The target is a TonB C-terminal domain-containing protein from Spirosomataceae.

Target sequence: MKKILVFSLLLVSTMLYKAFSQGLATLNDPIIAASASNNIRYPIGAIRNSVYGRIYASFDIDSAGYVRNINVIYPIMNKKSMGILGFEHEIKTGLSKTPRLRNRNQGKYILPIAFVYNNIYYNSNDYPTNKLPKEYYSREYQILNEVQITARSDQHRSIRQYSNIPPPSRQIVDY

Starting binder: MIIVDYNDEEFEIEAKNFKDVIKKLAKKYLGEDAKYNFFLFKFGDLYELEIKDKDGNVYIFFLRKKQ

Backbone model:
Amino acid sequence: MKKILVFSLLLVSTMLYKAFSQGLATLNDPIIAASASNNIRYPIGAIRNSVYGRIYASFDIDSAGYVRNINVIYPIMNKKSMGILGFEHEIKTGLSKTPRLRNRNQGKYILPIAFVYNNIYYNSNDYPTNKLPKEYYSREYQILNEVQITARSDQHRSIRQYSNIPPPSRQIVDY
Amino acid sequence: MIIVDYNDEEFEIEAKNFKDVIKKLAKKYLGEDAKYNFFLFKFGDLYELEIKDKDGNVYIFFLRKKQ
């Protein structure tokens, strides 16, 4: 009787420890960060308009480990303006390329994506200062470490094609 | 309270947030049921609001918070 109870307590303790350790590993999961950093591109429309800022994406990881239901949490910006700048398209496209994750990563996530802009024409390196207000957080969403996507103002230009200097840097306004 | 600068005129708008400011300015200058597109950008402590109506007319406002 005592051996069965001790064995059962040990099994429960081991399972709780593994769950806690996996939760900590999920908070620091490098696969999501690496995939997002490699596959999310700074949109050309934003580069041409010198737009920078932090944008938040929500998504699910299902029981099989796949990224599902990718949504962009819009800042103060309507759908047409988002389409012109291109942030939503690049975020959805990039996150959709996330490889299958381990089953222990199941849940709902918010990924902060910092679009950092180096405007060489104005000698500025613009890091986002906008943030998602805490009242937009839900208890079921886990906030991941932010990823940075960097671009330069001359990234998509050639000497022959470029006749205009891009505008001064402008930041997305919060929610 | 938001301070609005439009065409060298400065005035105040009572608004709950920037979404409310955008709606009020669009109503005032474009009409009650007008369709429009907008860009709102932060530029230091100043905010630049561009409103474009369906005919391509562009309205540029500079905004700042009073407090």

Every structure and binding outcome here is a computed prediction, not a measurement.

## Variant 1: L40I/Y47V

Binder L40 rests against target I76 and V173, and binder Y47 reaches the same valine from the next strand. For the L40I/Y47V variant, binding to the target probably deteriorates. No reliable bound arrangement emerges. The two β-branched replacements may cover this hydrophobic patch less well, though their effects cannot be separated.

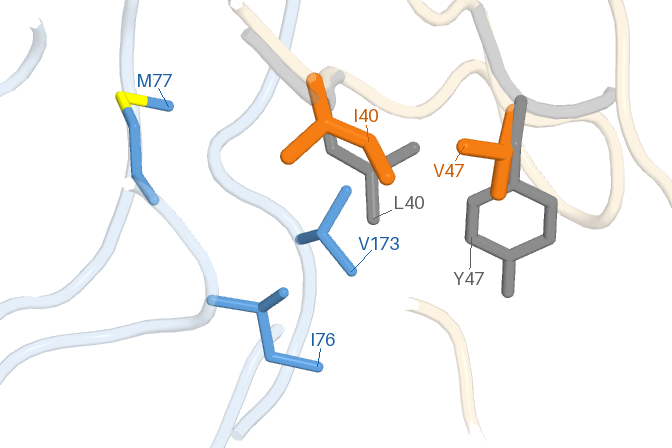
L40I/Y47V beside target I76, M77 and V173, with old side chains gray, new ones orange and target residues blue. Each close-up shows one of several predicted models, with close polar atoms joined by dashes; the text goes by what most predictions agree on, which may be fewer bonds.

## Variant 2: F41L/K42M

On binder strand 3, F41 contacts target V51, L85 and R170, while K42 forms a backbone hydrogen bond with target Q171. With F41L/K42M, the binder likely ranks far below the running best. Its placement is too uncertain to assign contacts. Methionine can form the same backbone bond, so the lost charge may matter, but neither mutation is tested alone.

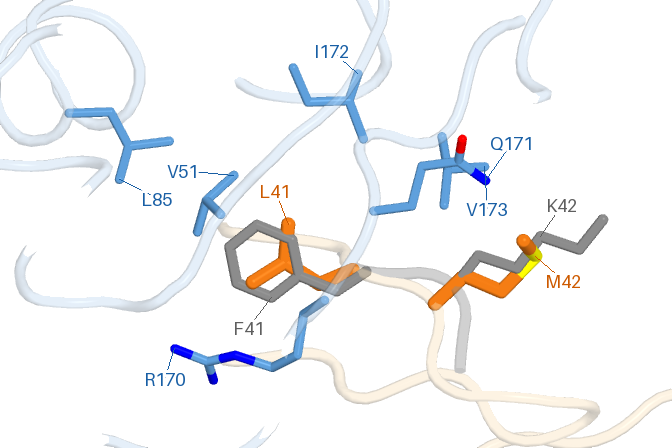
F41L/K42M near target V51, L85, R170 and Q171.

## Variant 3: F18L/L40R

F18, in the binder's helix, only grazes target I76 and V173, the pair that binder L40 covers. Scoring of F18L/L40R against the target places its predicted binding far below the running best. The model finds no dependable complex. A plausible cause is the cost of burying arginine's charge against two nonpolar side chains.

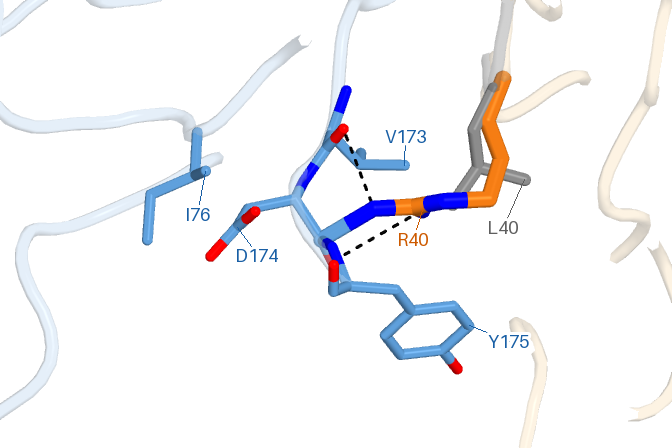
L40R near target I76, V173, D174 and Y175.

## Variant 4: N37D/F39M

On strand 3, binder N37 hydrogen-bonds to target N78 and touches K80, while binder F39 lies against target S81, I84 and L85. N37D/F39M is predicted to tighten the binder's hold on the target, and becomes the running best.

Binder D37 keeps the hydrogen bond and adds a salt bridge to target K80, and binder M39 settles against target M77, S81 and L85. The backbone of binder F38 gains hydrogen bonds to target N78, and binder F18 replaces K19 against target I76. Charge pairing and a flexible hydrophobic side chain may together seat the strand better.

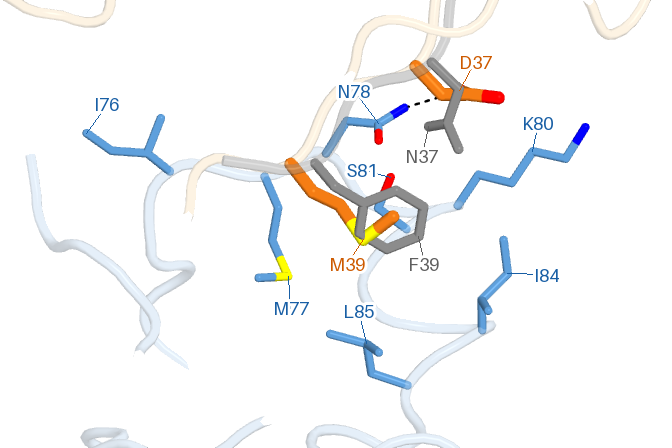
N37D/F39M among target M77, N78, K80, S81 and L85.

## Variant 5: F18L/E48V

Binder F18 now touches target I76, and binder E48, on strand 4, forms a salt bridge with target R170. It would seem that F18L/E48V leaves predicted affinity much lower. No trustworthy structure results. Valine offers arginine neither a charge nor a side-chain hydrogen bond, which may explain the loss, although F18L could contribute.

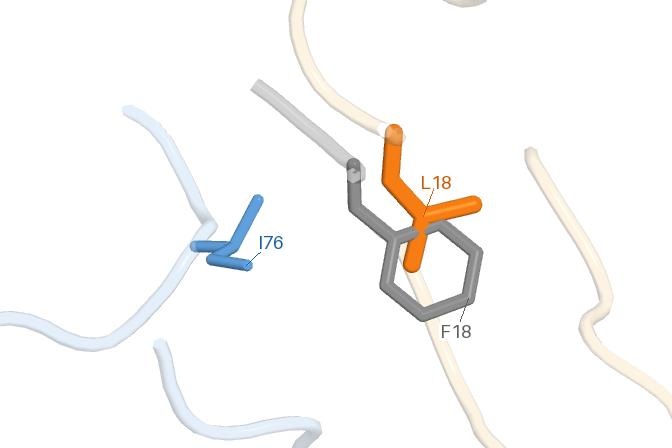
F18L beside target I76.

## Variant 6: D37A/E50K

Binder D37 engages target N78 and K80, and binder E50, on strand 4, pairs with target R170. For the D37A/E50K variant, predicted binding deteriorates sharply. Alanine only brushes target N78 and S81, lysine puts a positive charge beside the arginine, and binder M39 loses target M77. Removing two salt bridges while adding repulsion is the likely cause.

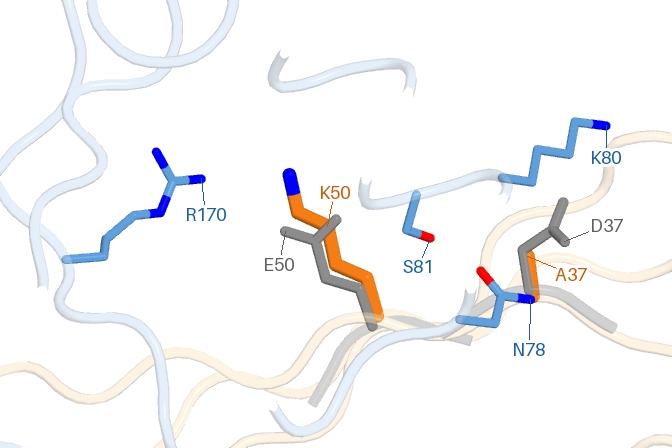
D37A/E50K with target N78, K80, S81 and R170.

## Variant 7: F18V/K42Q

Binder F18 contacts target I76, and binder K42 pairs its backbone with target Q171. With F18V/K42Q, the binder likely ranks far below the running best. The complex cannot be modeled with confidence, so contacts give no explanation. As in variant 2, position 42 loses its positive charge alongside another change.

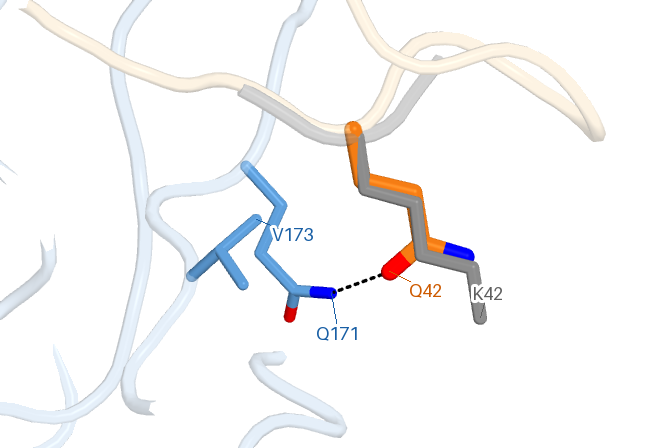
K42Q beside target Q171 and V173.

## Variant 8: D37E/M39L

Binder D37 bonds to target N78 and K80, and binder M39 fits against target M77, S81 and L85. Scoring places D37E/M39L far below the running best in predicted binding, with no convincing bound structure. Both mutations conserve chemistry, which suggests that shape matters: glutamate may reach too far, or branched leucine may fit poorly where methionine bends.

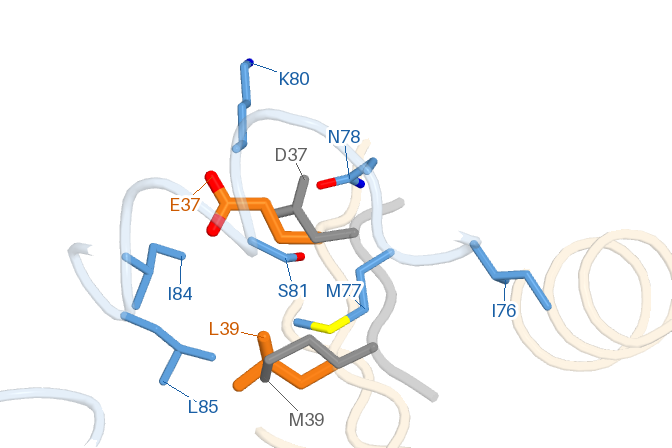
D37E/M39L among target M77, N78, K80, S81 and L85.

## Variant 9: E48N/K65E

Binder E48 forms a salt bridge with target R170, whereas binder K65, on strand 5, has no lasting target contact. E48N/K65E leaves the modeled hold tighter, and both mutations are carried forward.

Binder N48 hydrogen-bonds to the arginine, and E65 still makes no steady contact. With binder E50 already supplying a countercharge, a neutral amide may suffice at 48. The contacts do not explain the gain, which could also reflect longer-range electrostatics from K65E.

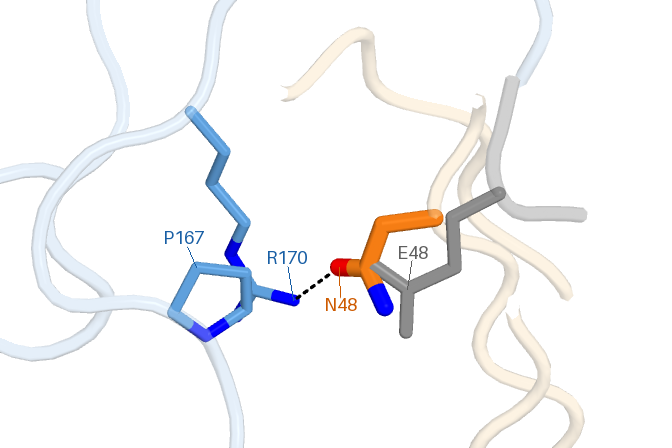
E48N near target P167 and R170.

## Variant 10: F41L/F43L

On strand 3, binder F41 now touches target V51, L85, R170, Q171 and I172, and binder F43 touches target P168. It would seem that F41L/F43L raises predicted affinity, making this the running best.

Binder L41 retains target V51, R170 and Q171, and binder L43 reaches both target P168 and R170, while binder M39 loses target S81. Smaller side chains may fit these target loops more comfortably. Because F41L is accommodated here, suspicion in variant 2 shifts toward K42M, although the backgrounds differ.

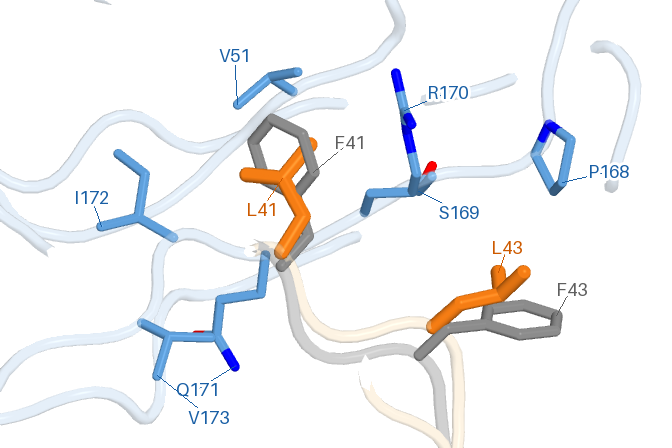
F41L/F43L against target V51, P168, R170 and Q171.

## Variant 11: F38W/L40I

Binder F38 lies across target I76, M77 and N78. Binder L40 covers target I76 and V173 and now bonds backbone to backbone with that isoleucine. For the F38W/L40I variant, binding probably deteriorates greatly. Both new side chains keep their partners, but the backbone pairings with target I76 and N78 disappear, as does binder D37's hydrogen bond. Extra bulk or β-branching may displace the strand.

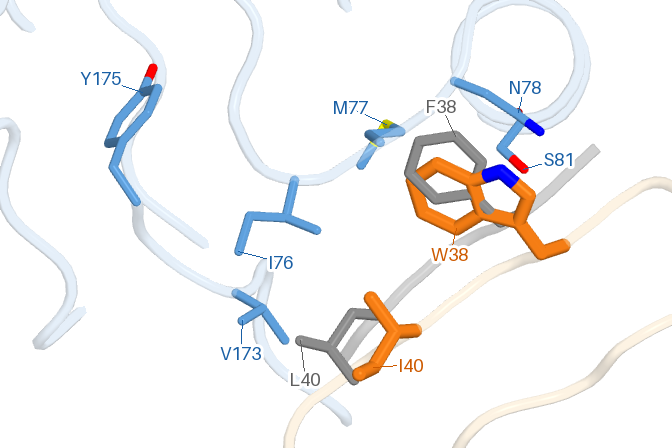
F38W/L40I against target I76, M77, N78 and V173.

## Variant 12: L40F/K42L

Binder L40 and K42 pair their backbones with target I76 and Q171, respectively. With L40F/K42L, the binder likely falls far below the running best. Binder L42 keeps its bond and F40 still touches target I76 and V173, but backbone pairing with target I76 and N78 is lost. The larger ring may wedge the chains apart, though losing lysine could also count.

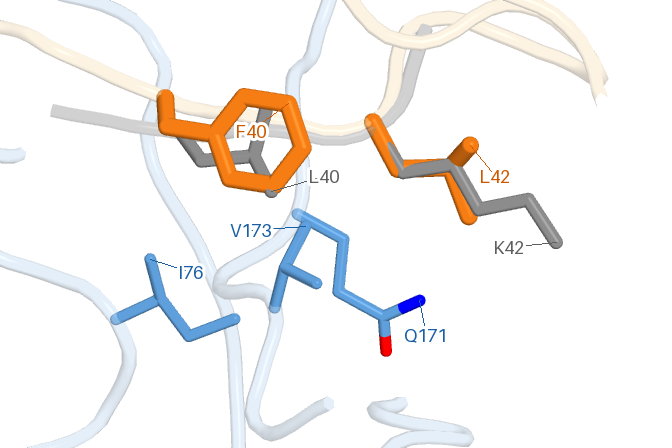
L40F/K42L beside target I76, Q171 and V173.

## Variant 13: L46K/N48E

On binder strand 4, L46 has no persistent target contact and N48 hydrogen-bonds to target R170. Scoring puts L46K/N48E about level in predicted binding with the running best, which is retained. Binder K46 finds no steady partner, and E48 regains its salt bridge as binder E50 loses its own. One acid apparently just substitutes for the other.

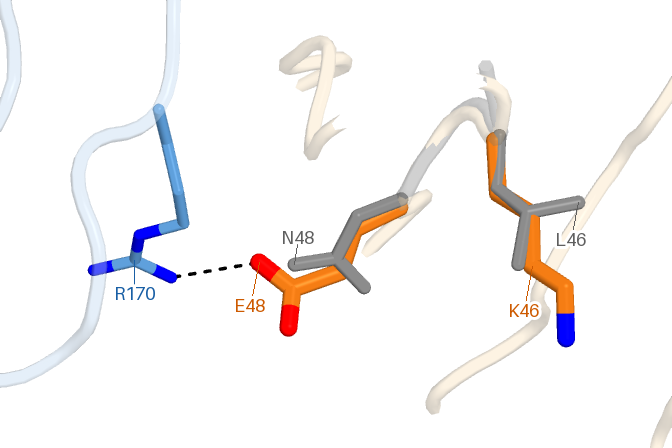
L46K/N48E with target R170.

## Variant 14: Y36V/F38K

Binder Y36, in a loop, skims target N78, while binder F38 covers target I76, M77 and N78. Y36V/F38K is expected to leave the hold much looser. No well-defined complex is found. Lysine is probably a poor substitute for a flat, nonpolar ring on this largely hydrophobic surface, though Y36V may share responsibility.

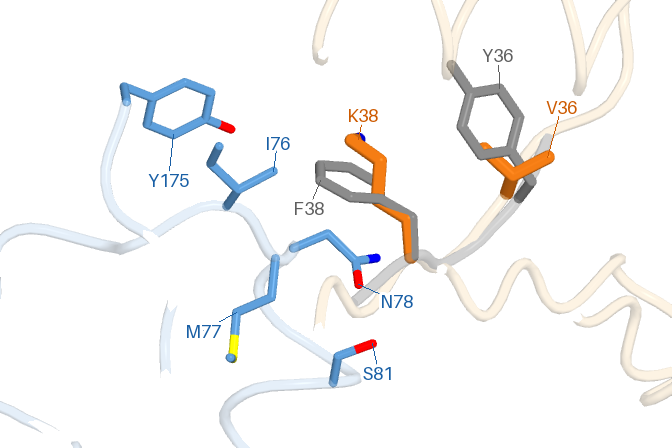
Y36V/F38K, laid onto the earlier design's pose, near target I76, M77 and N78.

## Variant 15: L41I/Y47M

Binder L41 contacts target V51, R170 and Q171, and binder Y47 leans on target V173. It would seem that L41I/Y47M leaves computed affinity far lower. The new contacts cannot be determined. Like variant 1, this puts isoleucine into strand 3 and removes the tyrosine, so either branching or the missing ring could be responsible.

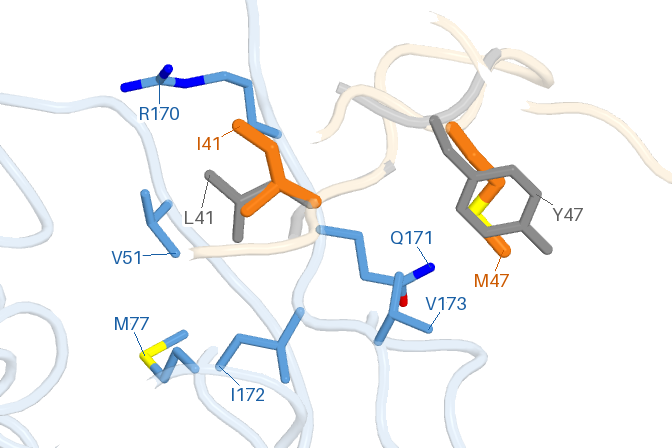
L41I/Y47M near target V51, R170, Q171 and V173.

## Variant 16: F38Q/K42G

Binder F38 packs and pairs with the target loop around N78, and binder K42 pairs with target Q171. For the F38Q/K42G variant, binding probably weakens severely, and the binder has no reliable placement. Glutamine gives up hydrophobic surface and glycine tends to destabilize strands, so both backbone attachments may suffer.

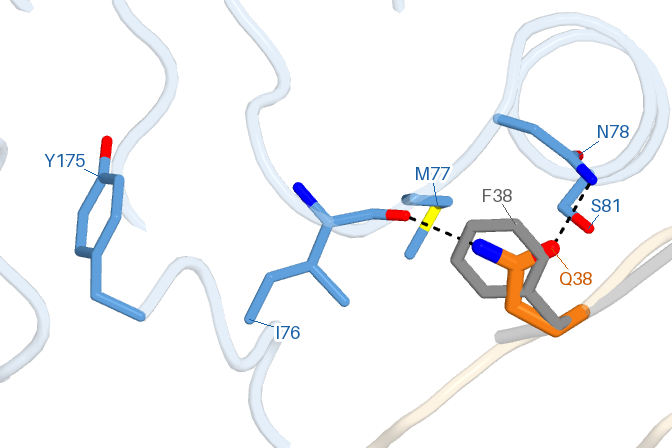
F38Q near target I76, M77, N78 and S81.

## Variant 17: Y36E/K42L

Binder Y36 makes only glancing contact with target N78, and binder K42 bonds to the backbone of target Q171. With Y36E/K42L, the binder likely ranks far below the running best. Binder L42 preserves that bond and E36 gains a backbone hydrogen bond to target N78, though binder D37 stops packing there. These small shifts hardly explain the drop, but lysine is again missing from position 42.

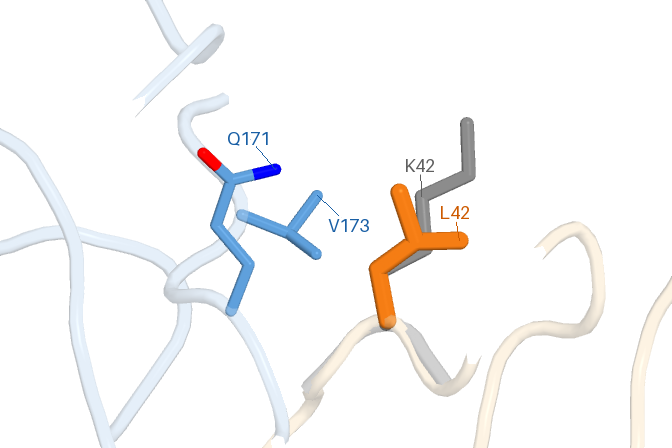
K42L beside target Q171 and V173.

## Variant 18: F18E/Y36F

Binder F18 rests on target I76, and binder Y36 brushes target N78. Scoring predicts that F18E/Y36F binds about as well as the running best, which stays in place. Both new residues keep the old contacts. Position 18 apparently needs no ring, suggesting that the accompanying mutations drove the losses in variants 3, 5 and 7.

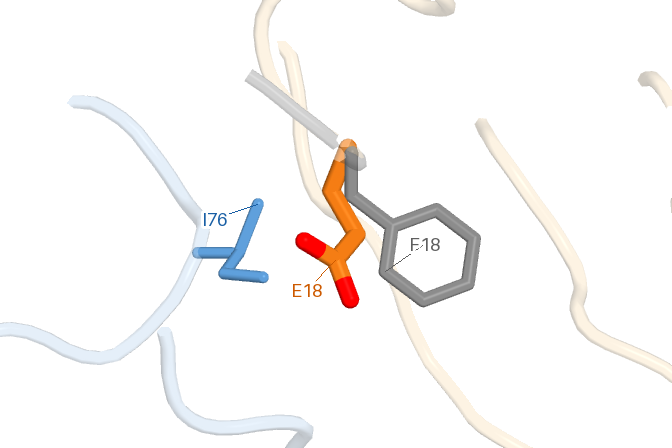
F18E beside target I76.

## What the target favors

The best design overall is variant 10, which carries N37D/F39M/F41L/F43L/E48N/K65E. Its interface is modeled with confidence, and it is predicted to bind far better than the starting binder.

Final binder: MIIVDYNDEEFEIEAKNFKDVIKKLAKKYLGEDAKYDFMLLKLGDLYNLEIKDKDGNVYIFFLREKQ

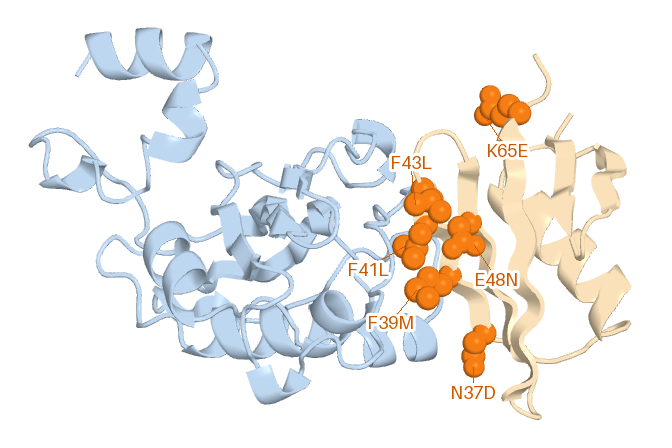
The whole final complex, with the target pale blue, the binder pale orange and side chains that differ from the start as orange spheres.

The predictions favor a binder strand whose backbone at positions 38, 40 and 42 pairs with target N78, I76 and Q171. Its nonpolar side chains appear to need particular shapes: phenylalanine at 38, methionine at 39 and leucine at 40 to cover target I76, M77, L85 and V173, and leucines at 41 and 43 for target V51, P168 and R170. Binder Y47 adds cover on target V173.

Among polar residues, the models favor aspartate at binder position 37, near target N78 and K80, although its salt bridge is absent from the final structure. Binder N48 and E50 suit target R170. Binder K42 is best kept, since every variant replacing it ranks far worse, for reasons its backbone contact does not reveal.

The predictions discourage positive charge at binder positions 38, 40 and 50, larger side chains at 38 and 40, and β-branching at 40 and 41. Because all mutations come in pairs, each single-position preference remains an inference.